# Nanobody mutations against an aphid DUF4806 protein

The target was a DUF4806 domain-containing protein from Aphidinae, possibly a single domain of it.

Target sequence: MSADCPLPIDNEIDLNILEDKTLGDLKFKNNLIHELSCVGGKHLKAAVKRIMSKLFTNSFLSMFSFSGKKGKKKFCDLFILPIILKSIKKQLKFKNTSDHEIEEPIKIYLAQAPFADKNKK

Starting nanobody: QVQLVESGGGLVQPGGSLRLSCAASGFTLSSYRMSWVRQAPGEGFEWVSSIYDDGITYDGDSAKGRFTTSRDDAKNTLYLQMSNLQPEDTGVYYCATYGKPTYYEIDTSWGQGTQVTVSS

Co-folded model of the target and the binder:
């Protein structure tokens, strides 16, 4: 059972609706966590990258930094962050991984997002 | 001490209207994202609508075009104006605050709920 909201998210309205659904609907939340936990990755960085690319376009993420530096929006204030953390920890090989360890690849992914989408084809 | 108390539920006929209230104490309601959530008999919870600290609202599919979420900052109270109610709108309606997300946990508080029954 896939999420009702279209992924990847490319605008703030769809992000807010997705978050409100996860906060108010436990079945939707658990289904999303399950889907994200299944994207694979041989190492933590790869798993985080796959989850982030499934959830978000890079152009949308370019508006964020983890802590909101340089006038960017704060990713760490998003309610989707706990969902990402739980999705990683649901995987057996990462079940004992600390939140700080998971957040480091997220910070890197956010920092790289503005450059990933500026290469046109 | 954070408290949320819903009121205004009741029995109404199809097509009718109700205004639900959620009185907040122990925190400033307008500083947080607030939601209305409902649970129909034998069902899970369904997100109804939210109001953000900047006053912008978002509606779930069940609320679009029929329900309006608002707040009164002076009374520290959240409202749900429901119109054109139908039997499928029957359930217990809760207001909730989610606080601010943390790296590890969402700080969530729910009220006890108010019953809405729509039947002829």
């Amino acid at each position: 059972m896939s999420a009702d909201c279209p992924l990847p998210i490319d605008n703030e309205i769809d992000l807010n609706i997705l978050e409100d659904k996860t906060l108010g609907d436990l079945k939707f939340k658990n289904n999303l966590i399950h889907e994200l936990s299944c994207v694979g990755g041989k190492h933590l960085k790869a798993a985080v990258k796959r989850i982030m690319s499934k959830l978000f376009t890079n152009s949308f993420l370019s508006m964020f930094s983890f802590s909101g530096k340089k006038g960017k929006k704060k990713f760490c204030d998003l309610f989707i962050l706990p969902i990402i953390l739980k999705s990683i920890k649901k995987q057996l090989k990462f079940k004992n991984t600390s939140d700080h360890e998971i957040e480091e690849p997220i910070k890197i992914y956010l920092a790289q997002a503005p450059f990933a989408d500026k290469n046109k084809k | 001490q954070v408290q949320l108390v819903e009121s205004g539920g009741g029995l109404v006929q199809p097509g009718g209207s109700l205004r639900l209230s959620c009185a907040a104490s122990g925190f400033t309601l307008s500083s947080y994202r607030m939601s209305w959530v409902r649970q129909a008999p034998g069902e899970g919870f369904e997100w109804v609508s939210s109001i953000y600290d900047d006053g912008i609202t978002y509606d779930g599919d069940s609320a679009k075009g029929r329900f309006t979420t608002s707040r009164d900052d002076a009374k520290n109270t959240l409202y749900l104006q429901m119109s054109n109610l139908q039997p499928e709108d029957t359930g217990v309606y809760y207001c909730a605050t989610y606080g601010k997300p943390t790296y590890y946990e969402i700080d969530t508080s729910w009220g006890q709920g108010t019953q809405v029954t729509v039947s002829s």

The structures and effects described here are model predictions, and none was tested experimentally.

## CDR1 and CDR2 beside target D20

The first step was S50Y in the binder's CDR2 (numbering is sequential along each chain, not by an antibody scheme). This variant was predicted to be a far weaker binder than the start. S50 had donated a hydrogen bond to target D20, and with tyrosine there the nanobody could not be placed reliably on the target. The ring probably needed more room than the site offered and carried its hydroxyl too far out. Serine stayed.

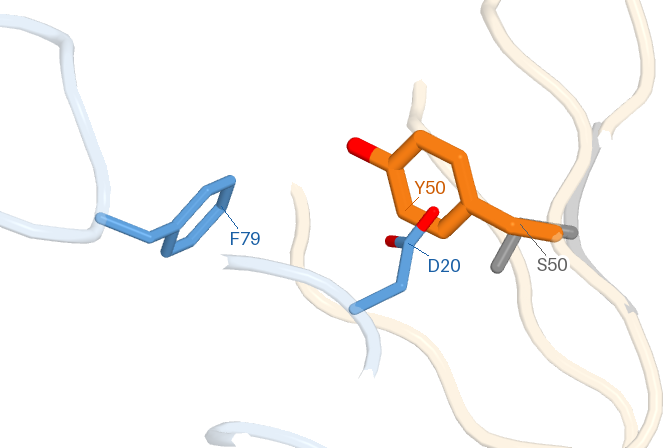
S50Y laid onto the earlier pose near target D20 and F79, with the old side chain gray, the new one orange and target residues blue. Dashes in these pictures mark polar contacts in a single prediction; a bond that most other predictions lack is treated as absent in the text.

With S35D introduced in CDR1, predicted affinity fell sharply. S35 had only grazed target D20, yet the variant had no dependable binding mode. Putting one carboxylate beside another likely caused repulsion, so even a marginal contact can restrict the choice of residue.

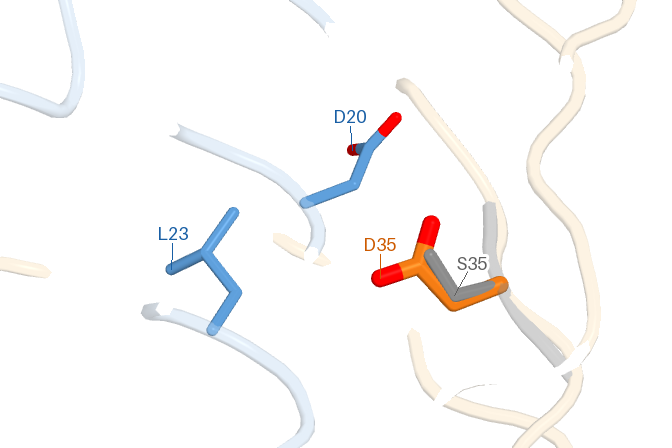
S35D overlaid on the earlier pose, with target D20 and L23.

## CDR3 and the neighboring loops

T102F in CDR3 was a setback for predicted binding. Neither side chain held a steady contact with the target. Elsewhere, binder E46 and W47 gained backbone hydrogen bonds to target G24, and W47 also packed against it, while binder Y58 lost its hydrogen bond to target N16. That may have been a poor trade, but nothing at position 102 itself explained the result.

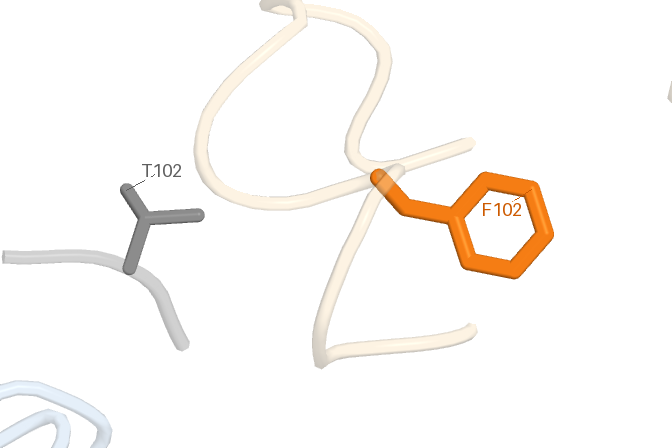
T102F with the old binder laid onto the new pose and no target residue close enough to draw.

With Y98M in CDR3, the binder was expected to fall far short of the best design so far, which was still the start. Y98 had packed against target L23 and F79 while hydrogen bonding to the L23 backbone. Methionine is hydrophobic too, but offers neither a flat ring nor a hydroxyl, and no convincing complex emerged.

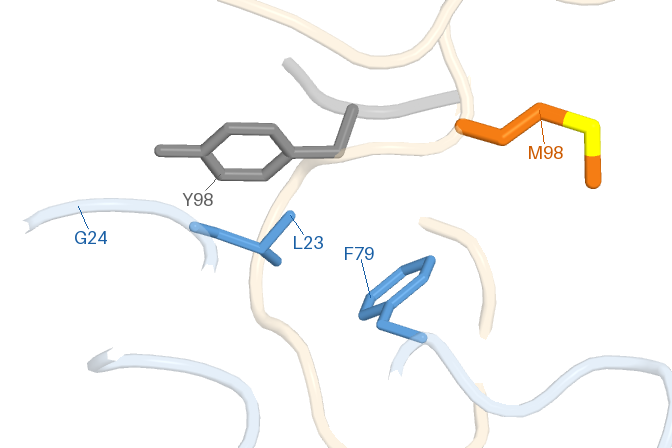
Y98M with target L23, G24 and F79.

The next step, Y52M in CDR2, gave a much weaker predicted binder. Y52 had rested against target N16 and D20, hydrogen bonding to the backbone of N16 and to D20. The variant's placement was uncertain, plausibly because a flexible side chain with no hydrogen bond donor suited this polar stretch of helix poorly.

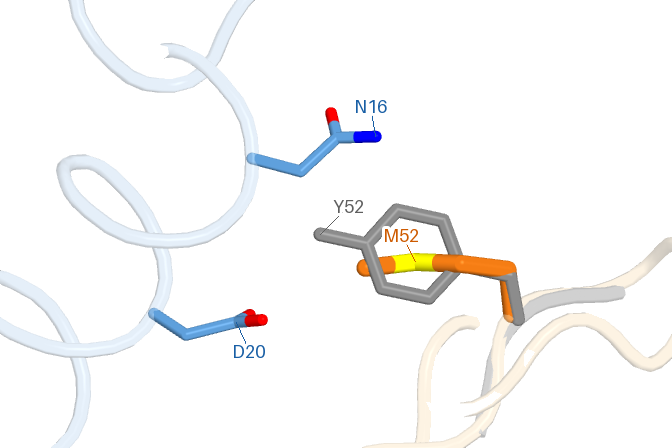
Y52M superimposed on the earlier pose, with target N16 and D20.

With Y103W in CDR3, computed affinity held about steady. The tyrosine had contacted target F66 and E103, whereas the tryptophan lay against target D99 and H100. Binder D61 also came near the like-charged target D4. One set of packing partners seemed to replace another for no net benefit, and the mutation was not kept.

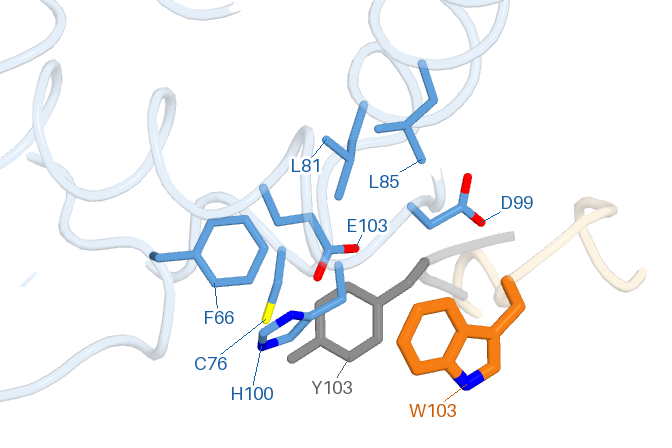
Y103W among target residues including F66, D99, H100 and E103.

K100L, also in CDR3, was a large setback for modelled binding. Binder K100 had only brushed target F79, but the leucine variant could not be positioned with confidence. So light a contact did not explain the loss, although the positive charge may have mattered near the target's acidic residues.

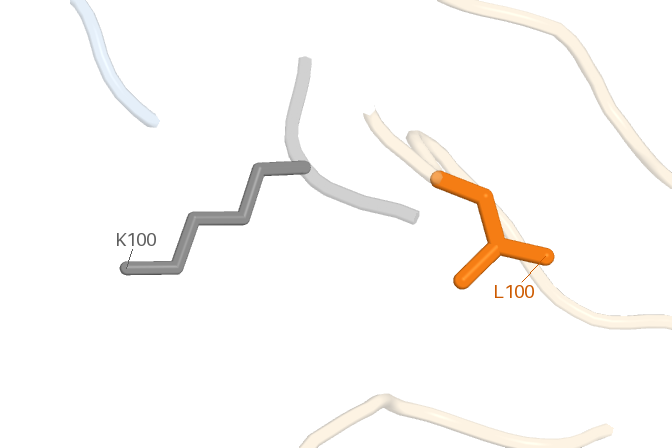
K100L laid onto the earlier pose, with no target residue near enough to show.

Carrying Y98V, the binder was predicted to trail the best design so far by a wide margin. No reliable complex remained. Valine is short and branched, so it probably could not span target L23 and F79 as tyrosine had, and its side chain cannot hydrogen bond to the L23 backbone.

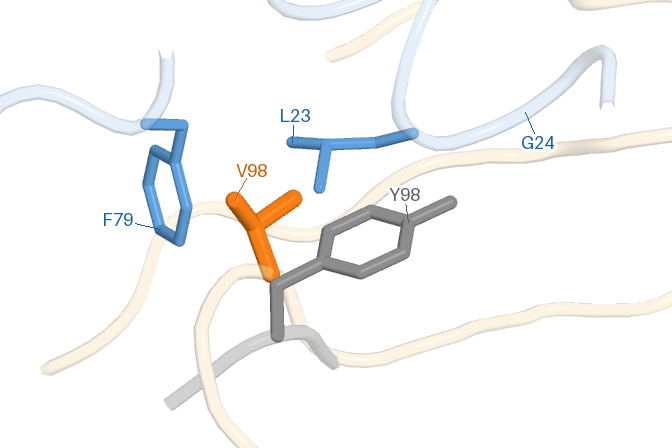
Y98V overlaid on the earlier pose, with target L23, G24 and F79.

R33D in CDR1 made a far weaker binder in the prediction. R33 had formed salt bridges with target E19 and D20 and packed against L23 and F79. Aspartate gave up that reach and put a negative charge opposite an acidic patch, a likely reason that no settled binding mode appeared.

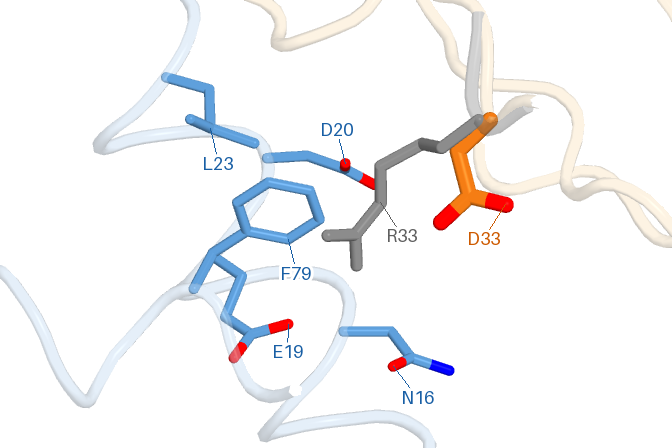
R33D laid onto the earlier pose, with target N16, E19, D20, L23 and F79.

When Y98L was introduced, predicted affinity dropped steeply. Leucine might seem a natural partner for target L23 and F79, yet the complex was poorly defined. Taken with methionine and valine, this suggested that hydrophobicity alone was insufficient. All of them removed both the ring and the hydroxyl, so those contributions could not be separated.

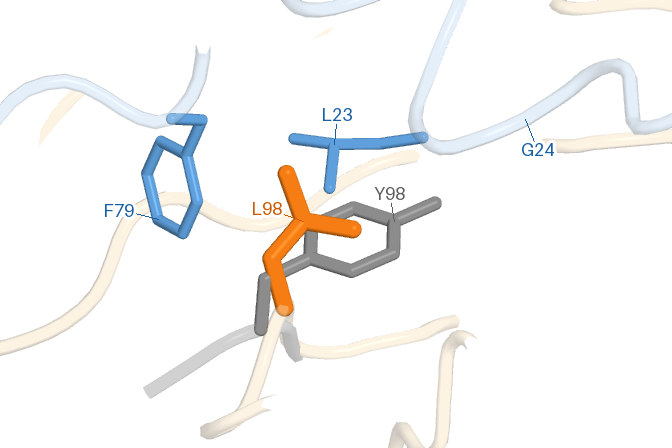
Y98L superimposed on the earlier pose, with target L23, G24 and F79.

R33V was a major setback for predicted binding. Valine brought no charge to repel target E19 and D20, but the nanobody still lacked a trustworthy placement. Losing arginine's salt bridges and long packing surface was apparently damaging enough, even without the charge reversal of R33D.

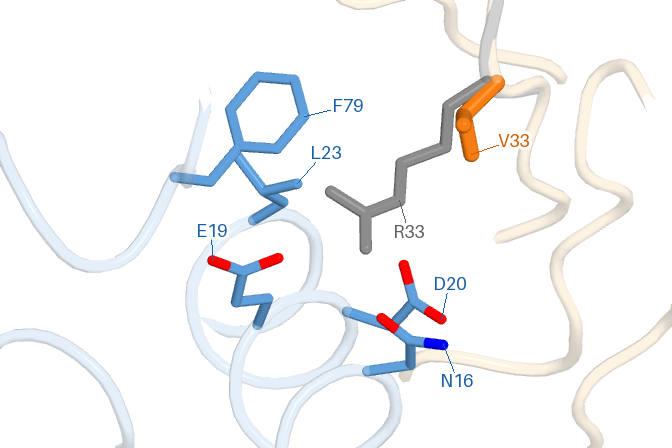
R33V overlaid on the earlier pose, with target N16, E19, D20, L23 and F79.

With Y58W in CDR2, the binder was expected to do much worse than the best design so far. Y58 had packed against target I13 and N16 and hydrogen bonded to N16. Tryptophan preserved aromatic character, but the binding mode became uncertain. Its wider ring may have fitted poorly, and its NH would not sit where the hydroxyl had.

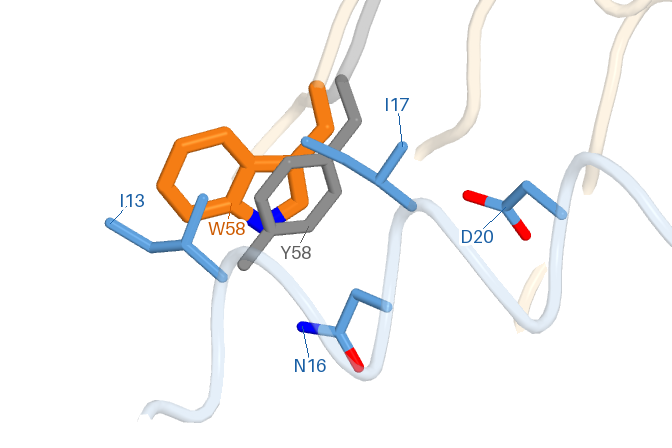
Y58W with target I13, N16, I17 and D20.

The K100V variant was computed to be a far weaker binder. As with leucine, the model found no secure arrangement, and lysine's faint contact with target F79 offered little explanation. Both replacements removed the charge, which hinted that it mattered more than local packing. The starting sequence remained the best design so far.

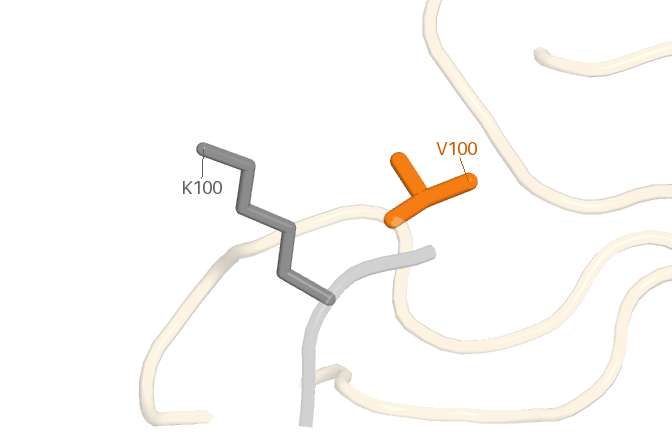
K100V laid onto the earlier pose, with no target residue within drawing range.

## Loop positions at the edge of the interface

With D53P in CDR2, predicted affinity rose, and the mutation was carried forward. Neither aspartate nor proline touched the target consistently, so contacts did not account for the gain. Proline may have stiffened the loop beside binder Y52, or removing a negative charge may have helped against an acidic surface.

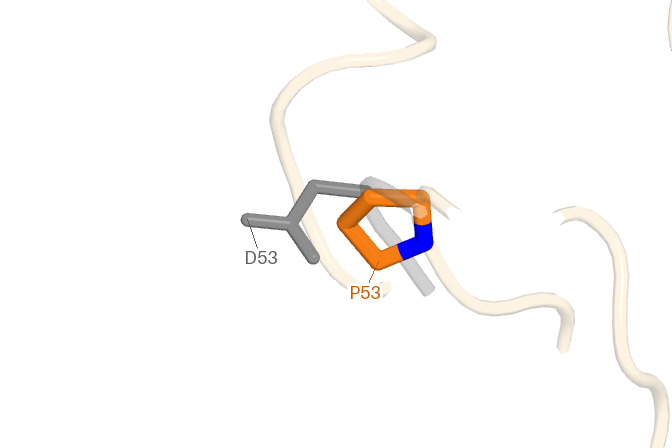
D53P, with no target residue close enough to draw.

Added to the D53P design, Y103N was an improvement for predicted binding and was also kept. In this background binder Y103 no longer had a steady target contact, and asparagine made none either. However, binder K100 gained packing against target D77, and binder Y104 against target L81. Removing a bulky ring, which the earlier tryptophan had not done, perhaps let these CDR3 neighbors settle onto the target.

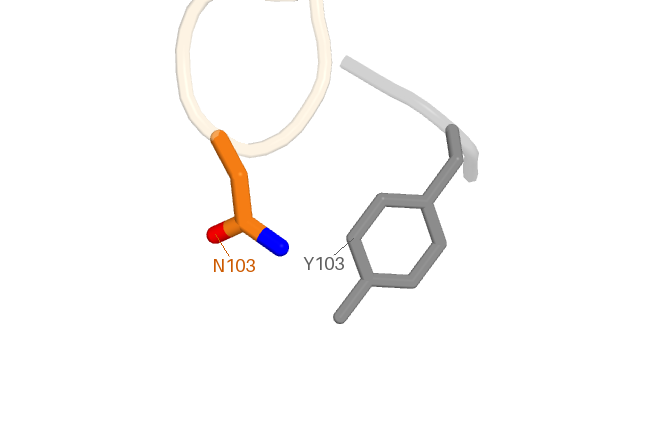
Y103N with the old binder laid onto the new pose and no target residue near enough to show.

## The hydrophobic patch around target F79

With I106V in CDR3, the binder was expected to track the best design so far closely. I106 by then contacted target L23, F79 and P82, and valine retained L23 and F79. Losing P82 with the shorter side chain apparently cost little, but there was no gain, so isoleucine stayed.

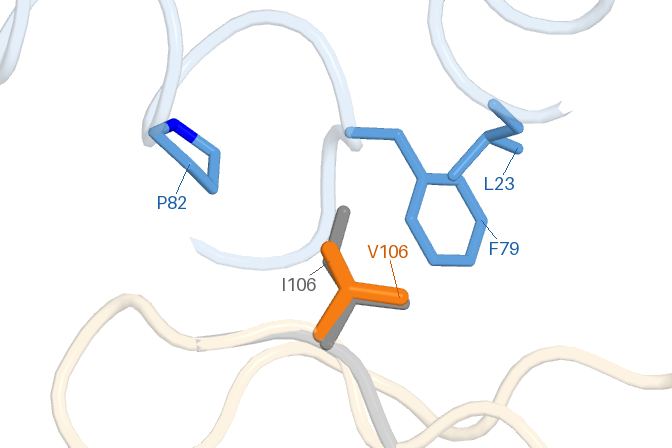
I106V with target L23, F79 and P82.

I106F gave a weaker predicted binder and was dropped. Phenylalanine reached the same target residues as isoleucine, but binder K100 lost both its packing and the salt bridge it now made with target D77. The larger ring may have displaced CDR3, which would fit a site that tolerated trimming better than added bulk.

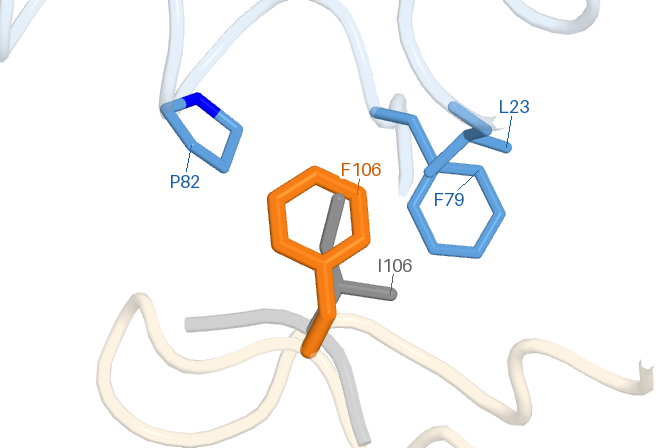
I106F with target L23, F79 and P82.

## CDR2 against target N16 and D20

With Y52H introduced, predicted affinity rose greatly over the best design so far, and the mutation was kept. Histidine retained the packing against target N16 and D20 and the hydrogen bond to D20, while giving up the bond to the N16 backbone. Binder S50 gained packing against D20. A smaller ring that could still donate a hydrogen bond may have let CDR2 sit closer, whereas methionine had offered neither ring nor donor.

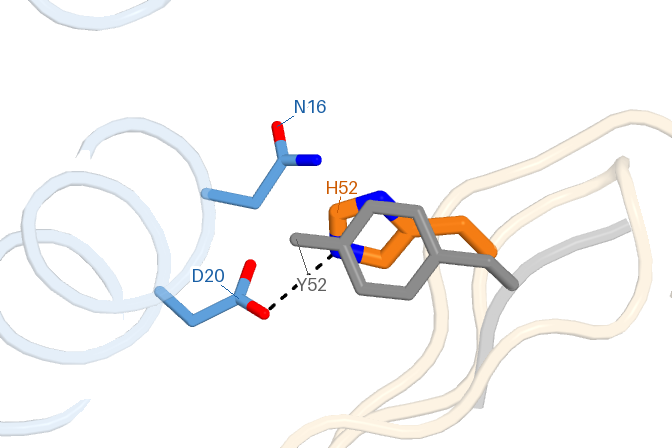
Y52H with target N16 and D20.

## The interface as a whole

The best design overall combined D53P, Y103N and Y52H. It was predicted to bind far better than the start, with a confidently modelled interface.

Final sequence: QVQLVESGGGLVQPGGSLRLSCAASGFTLSSYRMSWVRQAPGEGFEWVSSIHPDGITYDGDSAKGRFTTSRDDAKNTLYLQMSNLQPEDTGVYYCATYGKPTNYEIDTSWGQGTQVTVSS

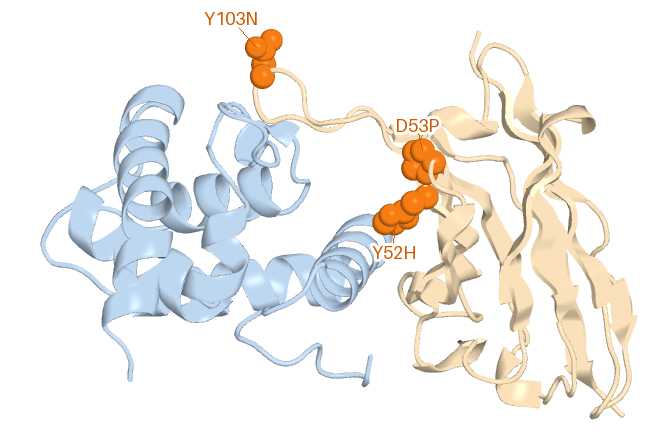
The final complex, with the target pale blue, the binder pale orange and side chains that differ from the start as orange spheres.

The predictions favored a binder that surrounded target D20 with positive charge and hydrogen bond donors: arginine at 33, also bridging to target E19, a small serine at 50, and histidine at 52. Along the same helix, binder Y58 covered target I13, N16 and I17. Framework W47 lay against target I17, D20, K21 and G24, with binder V37 also touching G24, though neither framework position was varied.

In CDR3, they favored tyrosine at 98 against target L23 and F79, a modest aliphatic residue at 106, and lysine at 100, which ended up paired with target D77. Binder P101 contacted target D77, F79 and P82, while binder Y104 packed against target L81, L85 and D99 and hydrogen bonded to E103. Proline at 53 and asparagine at 103 helped without steady contacts of their own.

The predictions argued against acidic residues at binder positions 33 and 35, against nonaromatic hydrophobic replacements at 33, 52, 98 and 100, and against larger side chains at 50, 58, 102 and 106.